# Tuning a minibinder against a bacterial Lrp/AsnC regulator

The target is a bacterial transcriptional regulator of the Lrp/AsnC family, and the sequence used here may represent a single domain of it. The binder is a helical miniprotein of 90 residues.

Target sequence: MDRTDFEIIRHLQNNGRISNKTLAAEVGLAPSTCFERVKHLNDAGVIRGIHADIGLEFFGIGVQAMYFVGLSQHSREIVEKFQHDIEQIPEVRSIYLVSGQHDFLIHVAVKDTTHLRNLALDSFTLRPEVTRFETVIIFDHSRKFDLPNYSG

Starting binder: GPETPEEKARQKELGKEIKPLMKEIRKLLEKAERILRETGDKEEVRRIIDQIFKLIDENLEVMKEYFKDDKDPLSFIINKIIELSAELSN

Predicted structure:
Amino acid sequence: MDRTDFEIIRHLQNNGRISNKTLAAEVGLAPSTCFERVKHLNDAGVIRGIHADIGLEFFGIGVQAMYFVGLSQHSREIVEKFQHDIEQIPEVRSIYLVSGQHDFLIHVAVKDTTHLRNLALDSFTLRPEVTRFETVIIFDHSRKFDLPNYSG
Amino acid sequence: GPETPEEKARQKELGKEIKPLMKEIRKLLEKAERILRETGDKEEVRRIIDQIFKLIDENLEVMKEYFKDDKDPLSFIINKIIELSAELSN
Repeated sequence: MDRTDFEIIRHLQNNGRISNKTLAAEVGLAPSTCFERVKHLNDAGVIRGIHADIGLEFFGIGVQAMYFVGLSQHSREIVEKFQHDIEQIPEVRSIYLVSGQHDFLIHVAVKDTTHLRNLALDSFTLRPEVTRFETVIIFDHSRKFDLPNYSG
Repeated sequence: GPETPEEKARQKELGKEIKPLMKEIRKLLEKAERILRETGDKEEVRRIIDQIFKLIDENLEVMKEYFKDDKDPLSFIINKIIELSAELSN
């Protein structure tokens, strides 16, 4: 990737619906050249997707939380099965395999605290492999889309 | 940022409502723990737990505003109740 490719990515990170005409103008390319560069970034797997950022309140989501989960055993089979199972849970937004006293951080989005408790029981604490379980309520979060470029 | 005088006044106003509510929730939690320890009456304990979550859910936005700068008390109560709920399932 060259400097122009990184400028294309910077614009797309901030506006995934930017028109090719506008993008080309912003980075100083002919429209056809910009189109081919964006196509190459997609085909190479540099751009992995474009998604809407949706206001959760419009879906009746009143509570977000992070579950901290520790497993009894760390065999590959147990960890992979657990991860596969929780990936199927609709309330689960993100899954992080981590170091430390817990094995997973799991971001969930639910209707209310009653739902949070029921999800915790039904999908986590009743599992025999789960030996540590804590939750914290997420009061607010912010997300930045621009990536720092360390590739030199 | 630094808390303004208006924010301090709002917190004091919220505290008039939220502090008694948290005291009631702690008393309900202590009652549920005592009943489970002394009688093992899981159905009464579940009923109390449901009552606590109903109180939290009915006041959740006000609680989030009040605990904005000190979130530990709400997280502690929720974690404690989830732990107690898991004990009922065993």

The site on the target includes a helical stretch running from Thr113 to Leu126, with Asp112 in the loop just before it. Beside this lies a strand carrying Phe133, Thr135 and Ile137, followed by Phe139 in another loop. The binder meets this surface mainly with its second and third helices.

All structures here are computer models, and every effect on binding is predicted from them rather than measured. Each mutant is built on the working design, meaning the best sequence so far, and is compared with it.

## 1. K71I

The predicted outcome of K71I is a loss of binding. Binder Lys71 sits in the loop between the second and third helices and rests against target Phe139, as does the isoleucine that replaces it. Nearby, binder Leu60 shifts from target Thr113 to Val63, and binder Lys64 gains a hydrogen bond to the backbone of target Gly62.

These contacts do not clearly explain the loss, but they show that a greasier side chain beside an aromatic ring is no guarantee of improvement. Lys71 stays.

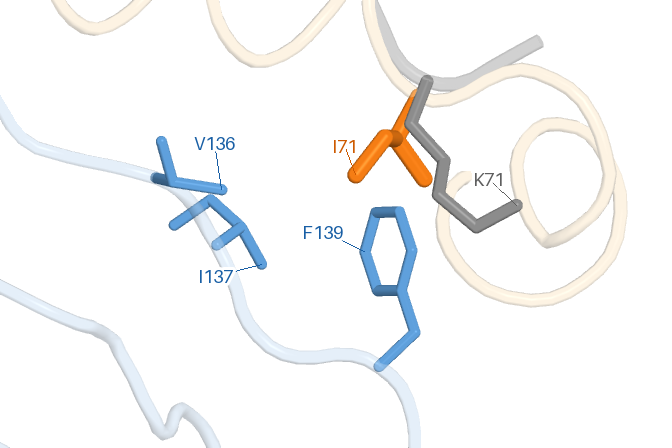
The K71I swap near target Val136, Ile137 and Phe139, with the old side chain in gray, the new one in orange and the target's residues in blue. The close-ups each come from a single predicted structure, whose polar contacts are dashed; the text goes by what most predictions agree on, which may be fewer bonds.

## 2. I78Y/S89T

The I78Y/S89T swaps are predicted to weaken binding severely. Both lie on the binder's third helix, where Ile78 lies against target Ile137 and Ser89 against target Leu126. The mutant cannot be placed reliably on the target, so there are no new contacts to read.

A large tyrosine may fit poorly in the space that suits isoleucine, but threonine's extra methyl group could also contribute. Neither swap is kept.

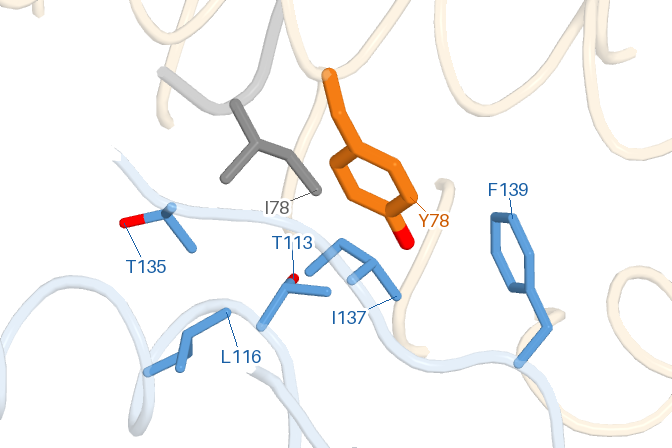
The I78Y swap among target Thr113, Leu116, Thr135, Ile137 and Phe139.

## 3. D57L/K71F

With D57L/K71F, affinity is expected to fall sharply. Binder Asp57, on the second helix, hydrogen-bonds to both the side chains and the backbone of target Thr113 and Thr114, despite lying near the like charge of target Asp112. Leucine's side chain cannot make such bonds. The other swap puts an aromatic ring where binder Lys71 meets target Phe139.

Again no trustworthy binding arrangement emerges. Leaving the threonines without a polar partner is a plausible cause, although the loop swap may share the blame. The working design is unchanged.

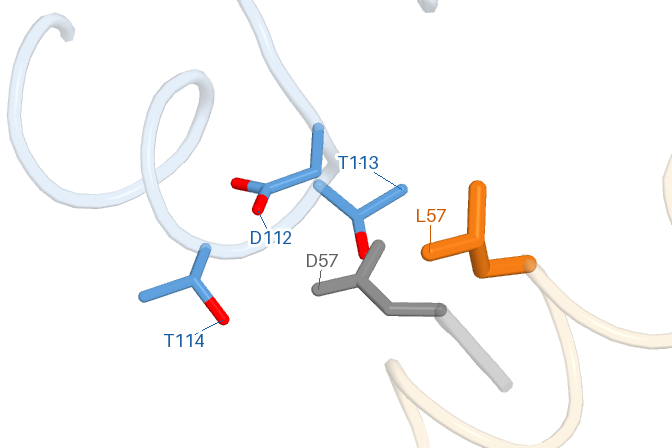
The D57L swap beside target Asp112, Thr113 and Thr114.

## 4. F53I/D57T

Relative to the working design, F53I/D57T has similar predicted affinity. On the second helix, Ile53 covers the same target residues as Phe53: Thr113, Thr114 and Arg117. Binder Thr57 gives up the aspartate's hydrogen bonds and only grazes target Thr113, while binder Leu60 loses touch with that residue.

The hydrogen bonds are therefore dispensable in this combination. Perhaps a small, neutral polar side chain offsets their loss by relieving repulsion from target Asp112, or perhaps Ile53 compensates. The swaps are not adopted.

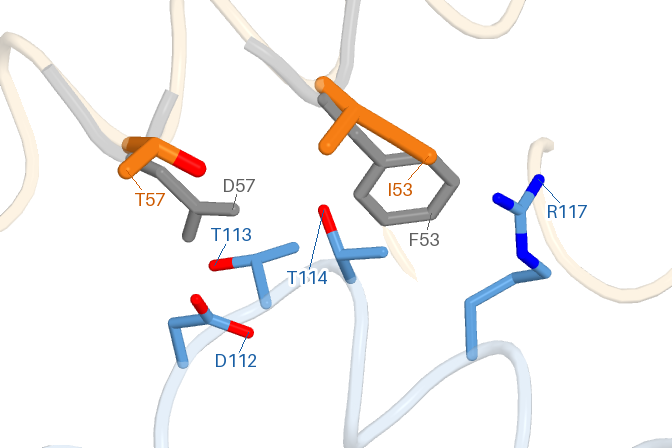
The F53I/D57T swaps facing target Asp112, Thr113, Thr114 and Arg117.

## 5. L60W

The L60W mutant is predicted to bind better. Binder Leu60, on the second helix, touches only target Thr113. Tryptophan keeps that contact, reaches target Val63 and Ile137, and hydrogen-bonds to the backbone of target Gly62. Elsewhere, binder Ile82 slips away from target Phe133.

As the only swap, Trp60 earns the credit. Its broad indole ring probably helps by bridging the target's helix and strands, while the ring NH offers a hydrogen bond that leucine cannot. It enters the working design.

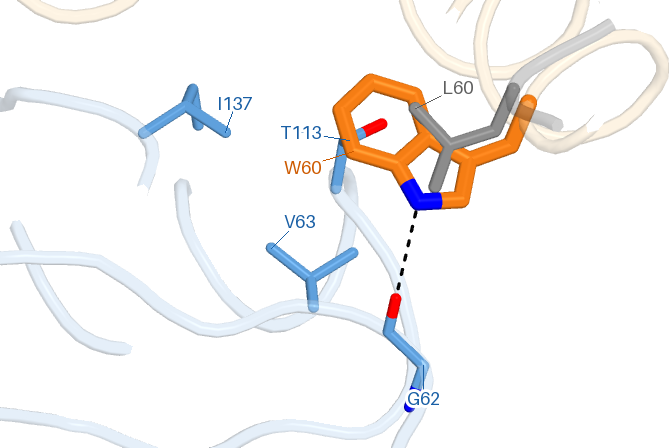
The L60W swap with target Gly62, Val63, Thr113 and Ile137.

## 6. A86T/L88I

For A86T/L88I, the computed verdict is a more stable complex. Binder Ala86, on the third helix, already touches target Thr125, and threonine adds a hydrogen bond to it. Neither leucine nor isoleucine at binder position 88 makes lasting contact with the target. Binder Ile82 also regains target Phe133, and binder Ser89 settles against target Leu126.

Pairing one threonine with another is the most direct explanation, though an indirect effect of Ile88 cannot be excluded. Both swaps are carried forward.

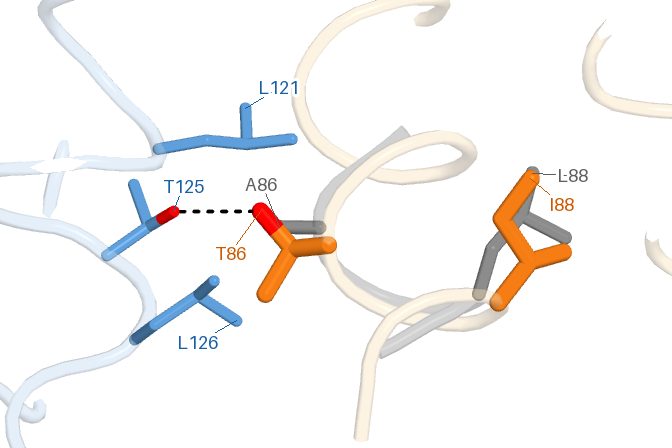
The A86T/L88I swaps near target Leu121, Thr125 and Leu126.

## 7. D57E

The modelled result of D57E is a loss of binding. Glutamate keeps the charge of binder Asp57 but is one methylene longer. It still sits near target Asp112 and hydrogen-bonds to Thr113 and Thr114, yet it loses the backbone bond and the packing with Thr113. Farther along the helix, binder Trp60 loses its bond to target Gly62, and binder Lys64 leaves target Phe139.

The extra length seems to disturb the seating of the helix without removing the charge repulsion. Asp57 stays.

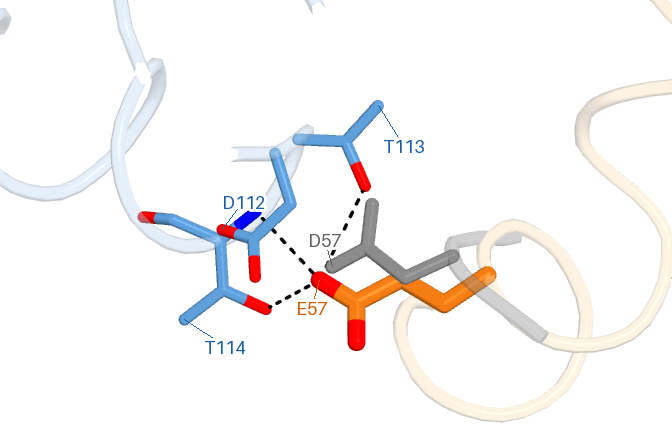
The D57E swap beside target Asp112, Thr113 and Thr114.

## 8. S85E/S89L

Together, S85E/S89L are predicted to strengthen binding. On the third helix, binder Ser85 touches target Arg117 and Leu121. Glutamate keeps the Leu121 contact and forms a salt bridge with Arg117. Binder Leu89 meets target Leu126 as the serine does, but offers a larger nonpolar surface.

The surroundings adjust too. Binder Ser75 gains a hydrogen bond to the backbone of target Ile137, and binder Lys71 leaves target Phe139. Around target Arg117, binder Ile49 replaces Ile82 as a packing partner, and the like charge of binder Arg46 draws near.

Both swaps suit their neighbours chemically, so the gain cannot be assigned to just one. Both join the working design.

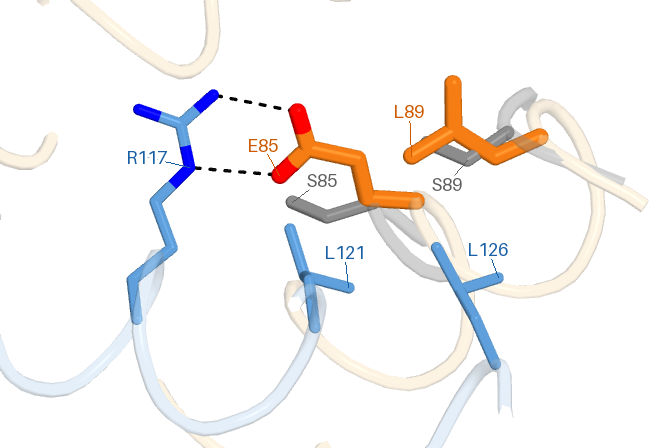
The S85E/S89L swaps with target Arg117, Leu121 and Leu126.

## 9. D57I/D72M

With D57I/D72M, predicted affinity drops steeply. Binder Ile57 only brushes target Thr113 and Thr114, and the aspartate's hydrogen bonds vanish. In the loop, binder Asp72 has a marginal contact with target Phe139, and methionine holds none. Binder Lys71 and Leu74 take over from Lys68 at Phe139, while binder Ile49 leaves target Arg117.

Both mutants with a purely hydrophobic residue at position 57 fare badly, whereas the threonine mutant holds level. This suggests a need for polarity there, although each carries a second swap. The working design stands.

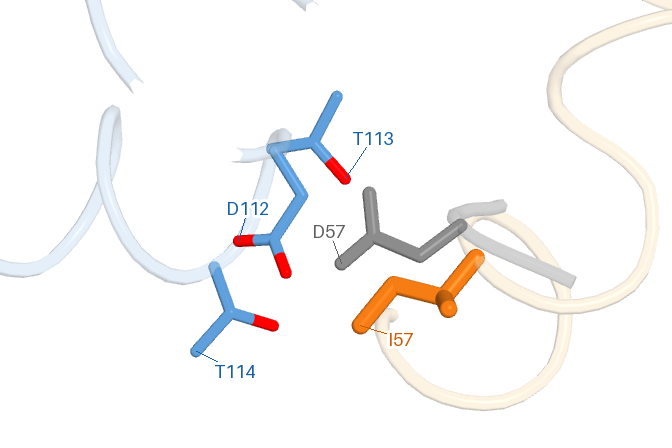
The D57I swap beside target Asp112, Thr113 and Thr114.

## 10. K64A/S75D

Against the working design, K64A/S75D shows comparable computed affinity. Ala64, on the binder's second helix, still touches target Phe139, and binder Trp60 now reaches that ring too. On the third helix, Asp75 preserves the serine's hydrogen bond to the backbone of target Ile137.

Each replacement appears to do its predecessor's job, which would explain the even result. Neither is adopted.

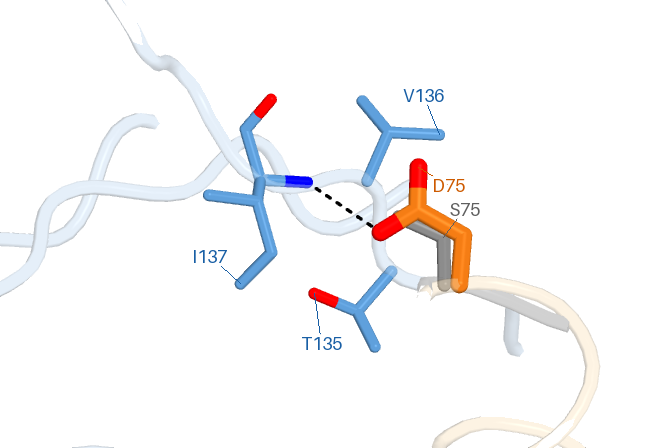
The S75D swap along target Thr135, Val136 and Ile137.

## 11. E3L/I56M

The E3L/I56M mutant is expected to bind about as well as the working design. Binder position 3, near the N-terminus, has no persistent target contact with either side chain. On the second helix, the flexible Met56 touches target Thr113 more lightly than Ile56 does. At target Phe139, binder Leu74 comes in as Lys64 drops away.

These small differences seem to matter little, and the working design stays as it is.

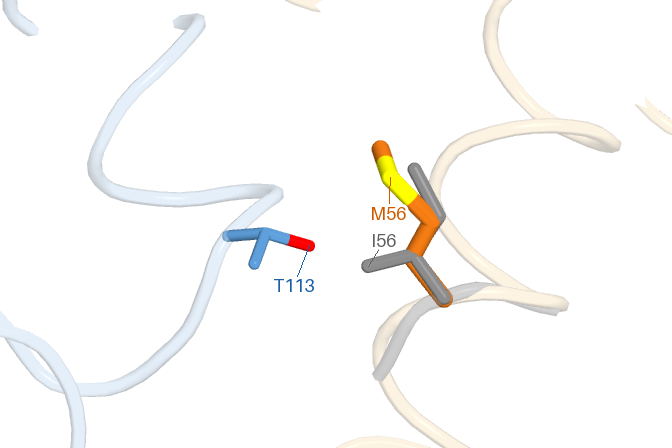
The I56M swap next to target Thr113.

## 12. L21I/S75D

For L21I/S75D, the prediction is a neutral effect on binding. Position 21, on the binder's first helix, is away from the interface before and after the swap. Binder Asp75 again keeps the backbone bond to target Ile137, and binder Lys71 returns to target Phe139.

Serine and aspartate can both accept a hydrogen bond, which may be all this spot asks for. The swaps are set aside.

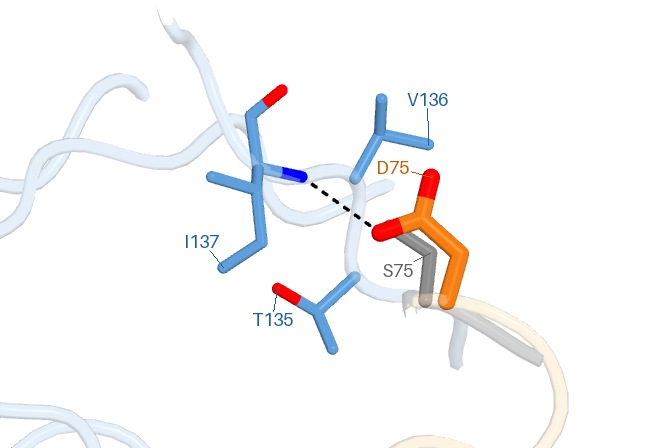
The S75D swap near target Thr135, Val136 and Ile137.

## 13. F67Y/E85A

The predicted effect of F67Y/E85A is a loss of binding. Binder Phe67, on the second helix, packs against target Phe139, but tyrosine makes only glancing contact. Binder Ala85 keeps target Leu121 and forfeits the salt bridge to Arg117.

Binder Lys71 and Leu74 close in on Phe139, binder Ile82 returns to Arg117, and binder Arg46 moves away from that like charge. These adjustments apparently fall short of replacing the aromatic packing, the salt bridge, or both. Phe67 and Glu85 remain.

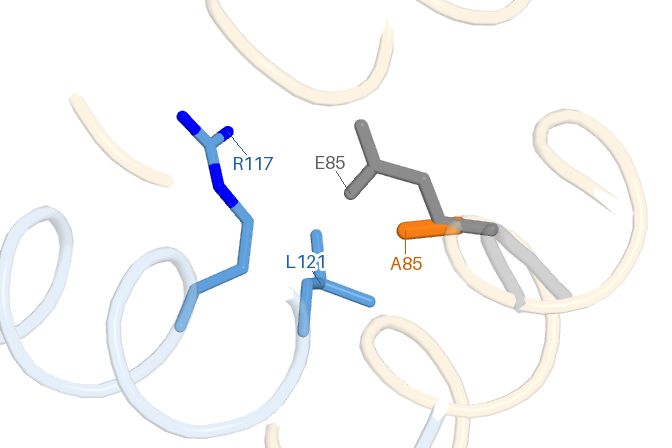
The E85A swap facing target Arg117 and Leu121.

## 14. P73E/N90Q

In the model, P73E/N90Q leaves binding essentially as it is. Neither proline nor glutamate at position 73, at the start of the binder's third helix, engages the target steadily. At the C-terminus, binder Asn90 skims target Leu126, and the longer glutamine skims Thr125 as well. Binder Leu74 picks up target Phe139.

Such peripheral contacts probably contribute little. Neither swap is retained.

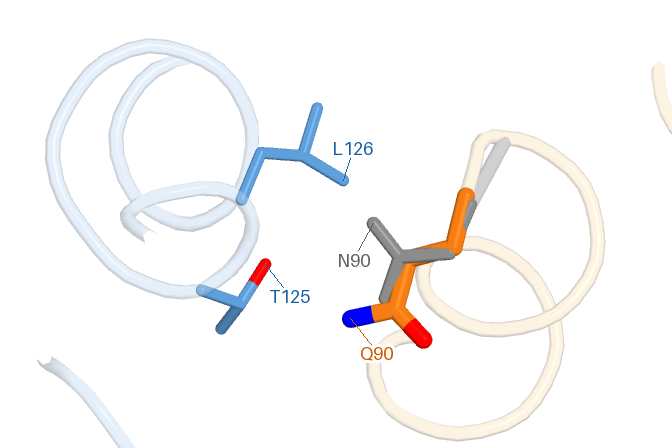
The N90Q swap near target Thr125 and Leu126.

## 15. S75D/N90Q

With S75D/N90Q, affinity is expected to stay put. Binder Asp75 maintains the backbone bond to target Ile137 and this time also touches Val136. Binder Gln90 again makes only faint contact with target Thr125 and Leu126.

The result agrees with the other mutants containing these swaps and shows that an extra contact need not improve a design. Ser75 and Asn90 stay.

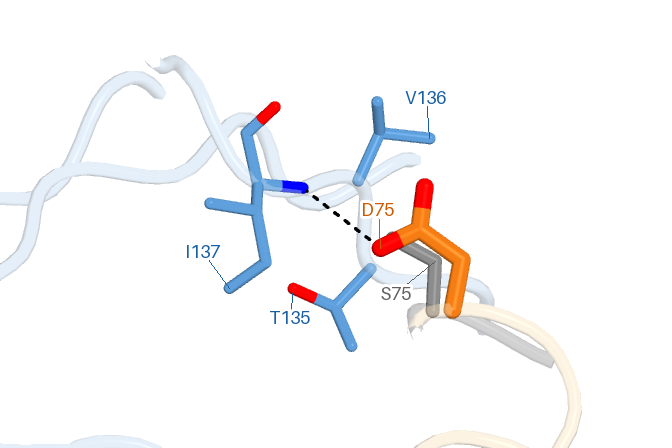
The S75D swap beside target Thr135, Val136 and Ile137.

## 16. F67M/T86A

Compared with the working design, F67M/T86A has lower predicted affinity. Binder Met67 still packs against target Phe139, though without an aromatic ring. Returning binder position 86 to alanine removes the hydrogen bond to target Thr125 and leaves only slight contact with Thr125 and Leu121.

This mirrors the gain seen with A86T/L88I and supports a role for the threonine hydroxyl, but the loss of Phe67 may also count. Neither swap is kept.

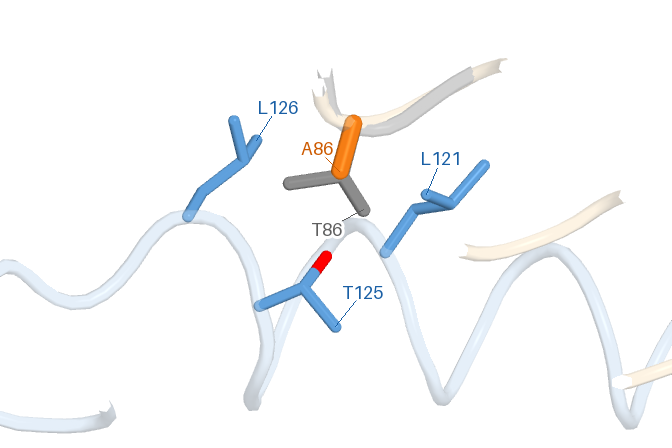
The T86A swap with target Leu121, Thr125 and Leu126.

## The resulting design

The best design is the one reached with mutant 8, carrying L60W/S85E/A86T/L88I/S89L. It is predicted to bind far better than the starting binder, and its interface is modelled with confidence.

Final binder: GPETPEEKARQKELGKEIKPLMKEIRKLLEKAERILRETGDKEEVRRIIDQIFKLIDENWEVMKEYFKDDKDPLSFIINKIIELETEILN

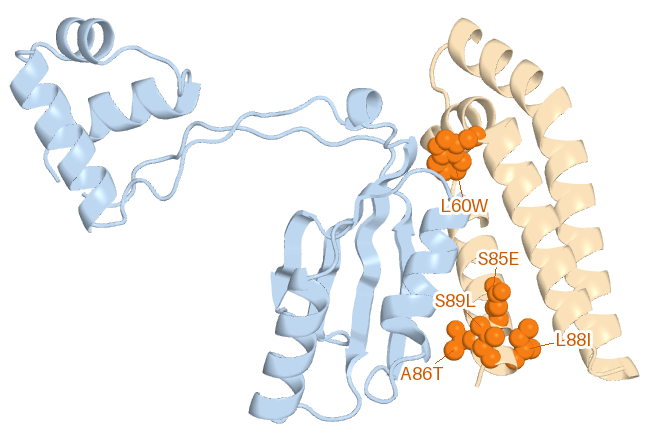
The whole final complex, with the target in pale blue, the binder in pale orange and the side chains that differ from the start as orange spheres.

## What this target wants from a binder

On the binder's second helix, the predictions favor tryptophan at position 60, where it spans target Val63, Thr113 and Ile137 and bonds to the Gly62 backbone. This is the one gain traced to a single swap. Position 57 appears to need a short polar side chain facing target Thr113 and Thr114: aspartate serves, and threonine is tolerated alongside F53I. Hydrophobic residues at 53 and 67 cover the target's helix and Phe139 respectively, with phenylalanine the best-supported choice at 67.

On the third helix, the favored pattern is glutamate at 85, joining binder Asp50 in pairing with target Arg117, threonine at 86 for target Thr125, and leucine at 89 for target Leu126. The evidence for these comes from paired swaps. Binder Ile78 and Ile82 supply nonpolar packing against the target's strand, while Asn79 and either serine or aspartate at 75 bond to its backbone.

The predictions argue against a longer acid at 57 and isoleucine at 71. With less certainty, they also warn against purely hydrophobic residues at 57, tyrosine at 78, and trimming 85 or 86 to alanine. The swaps tried near the binder's ends at 3 and 90, or away from the interface at 21 and 73, bring no predicted benefit.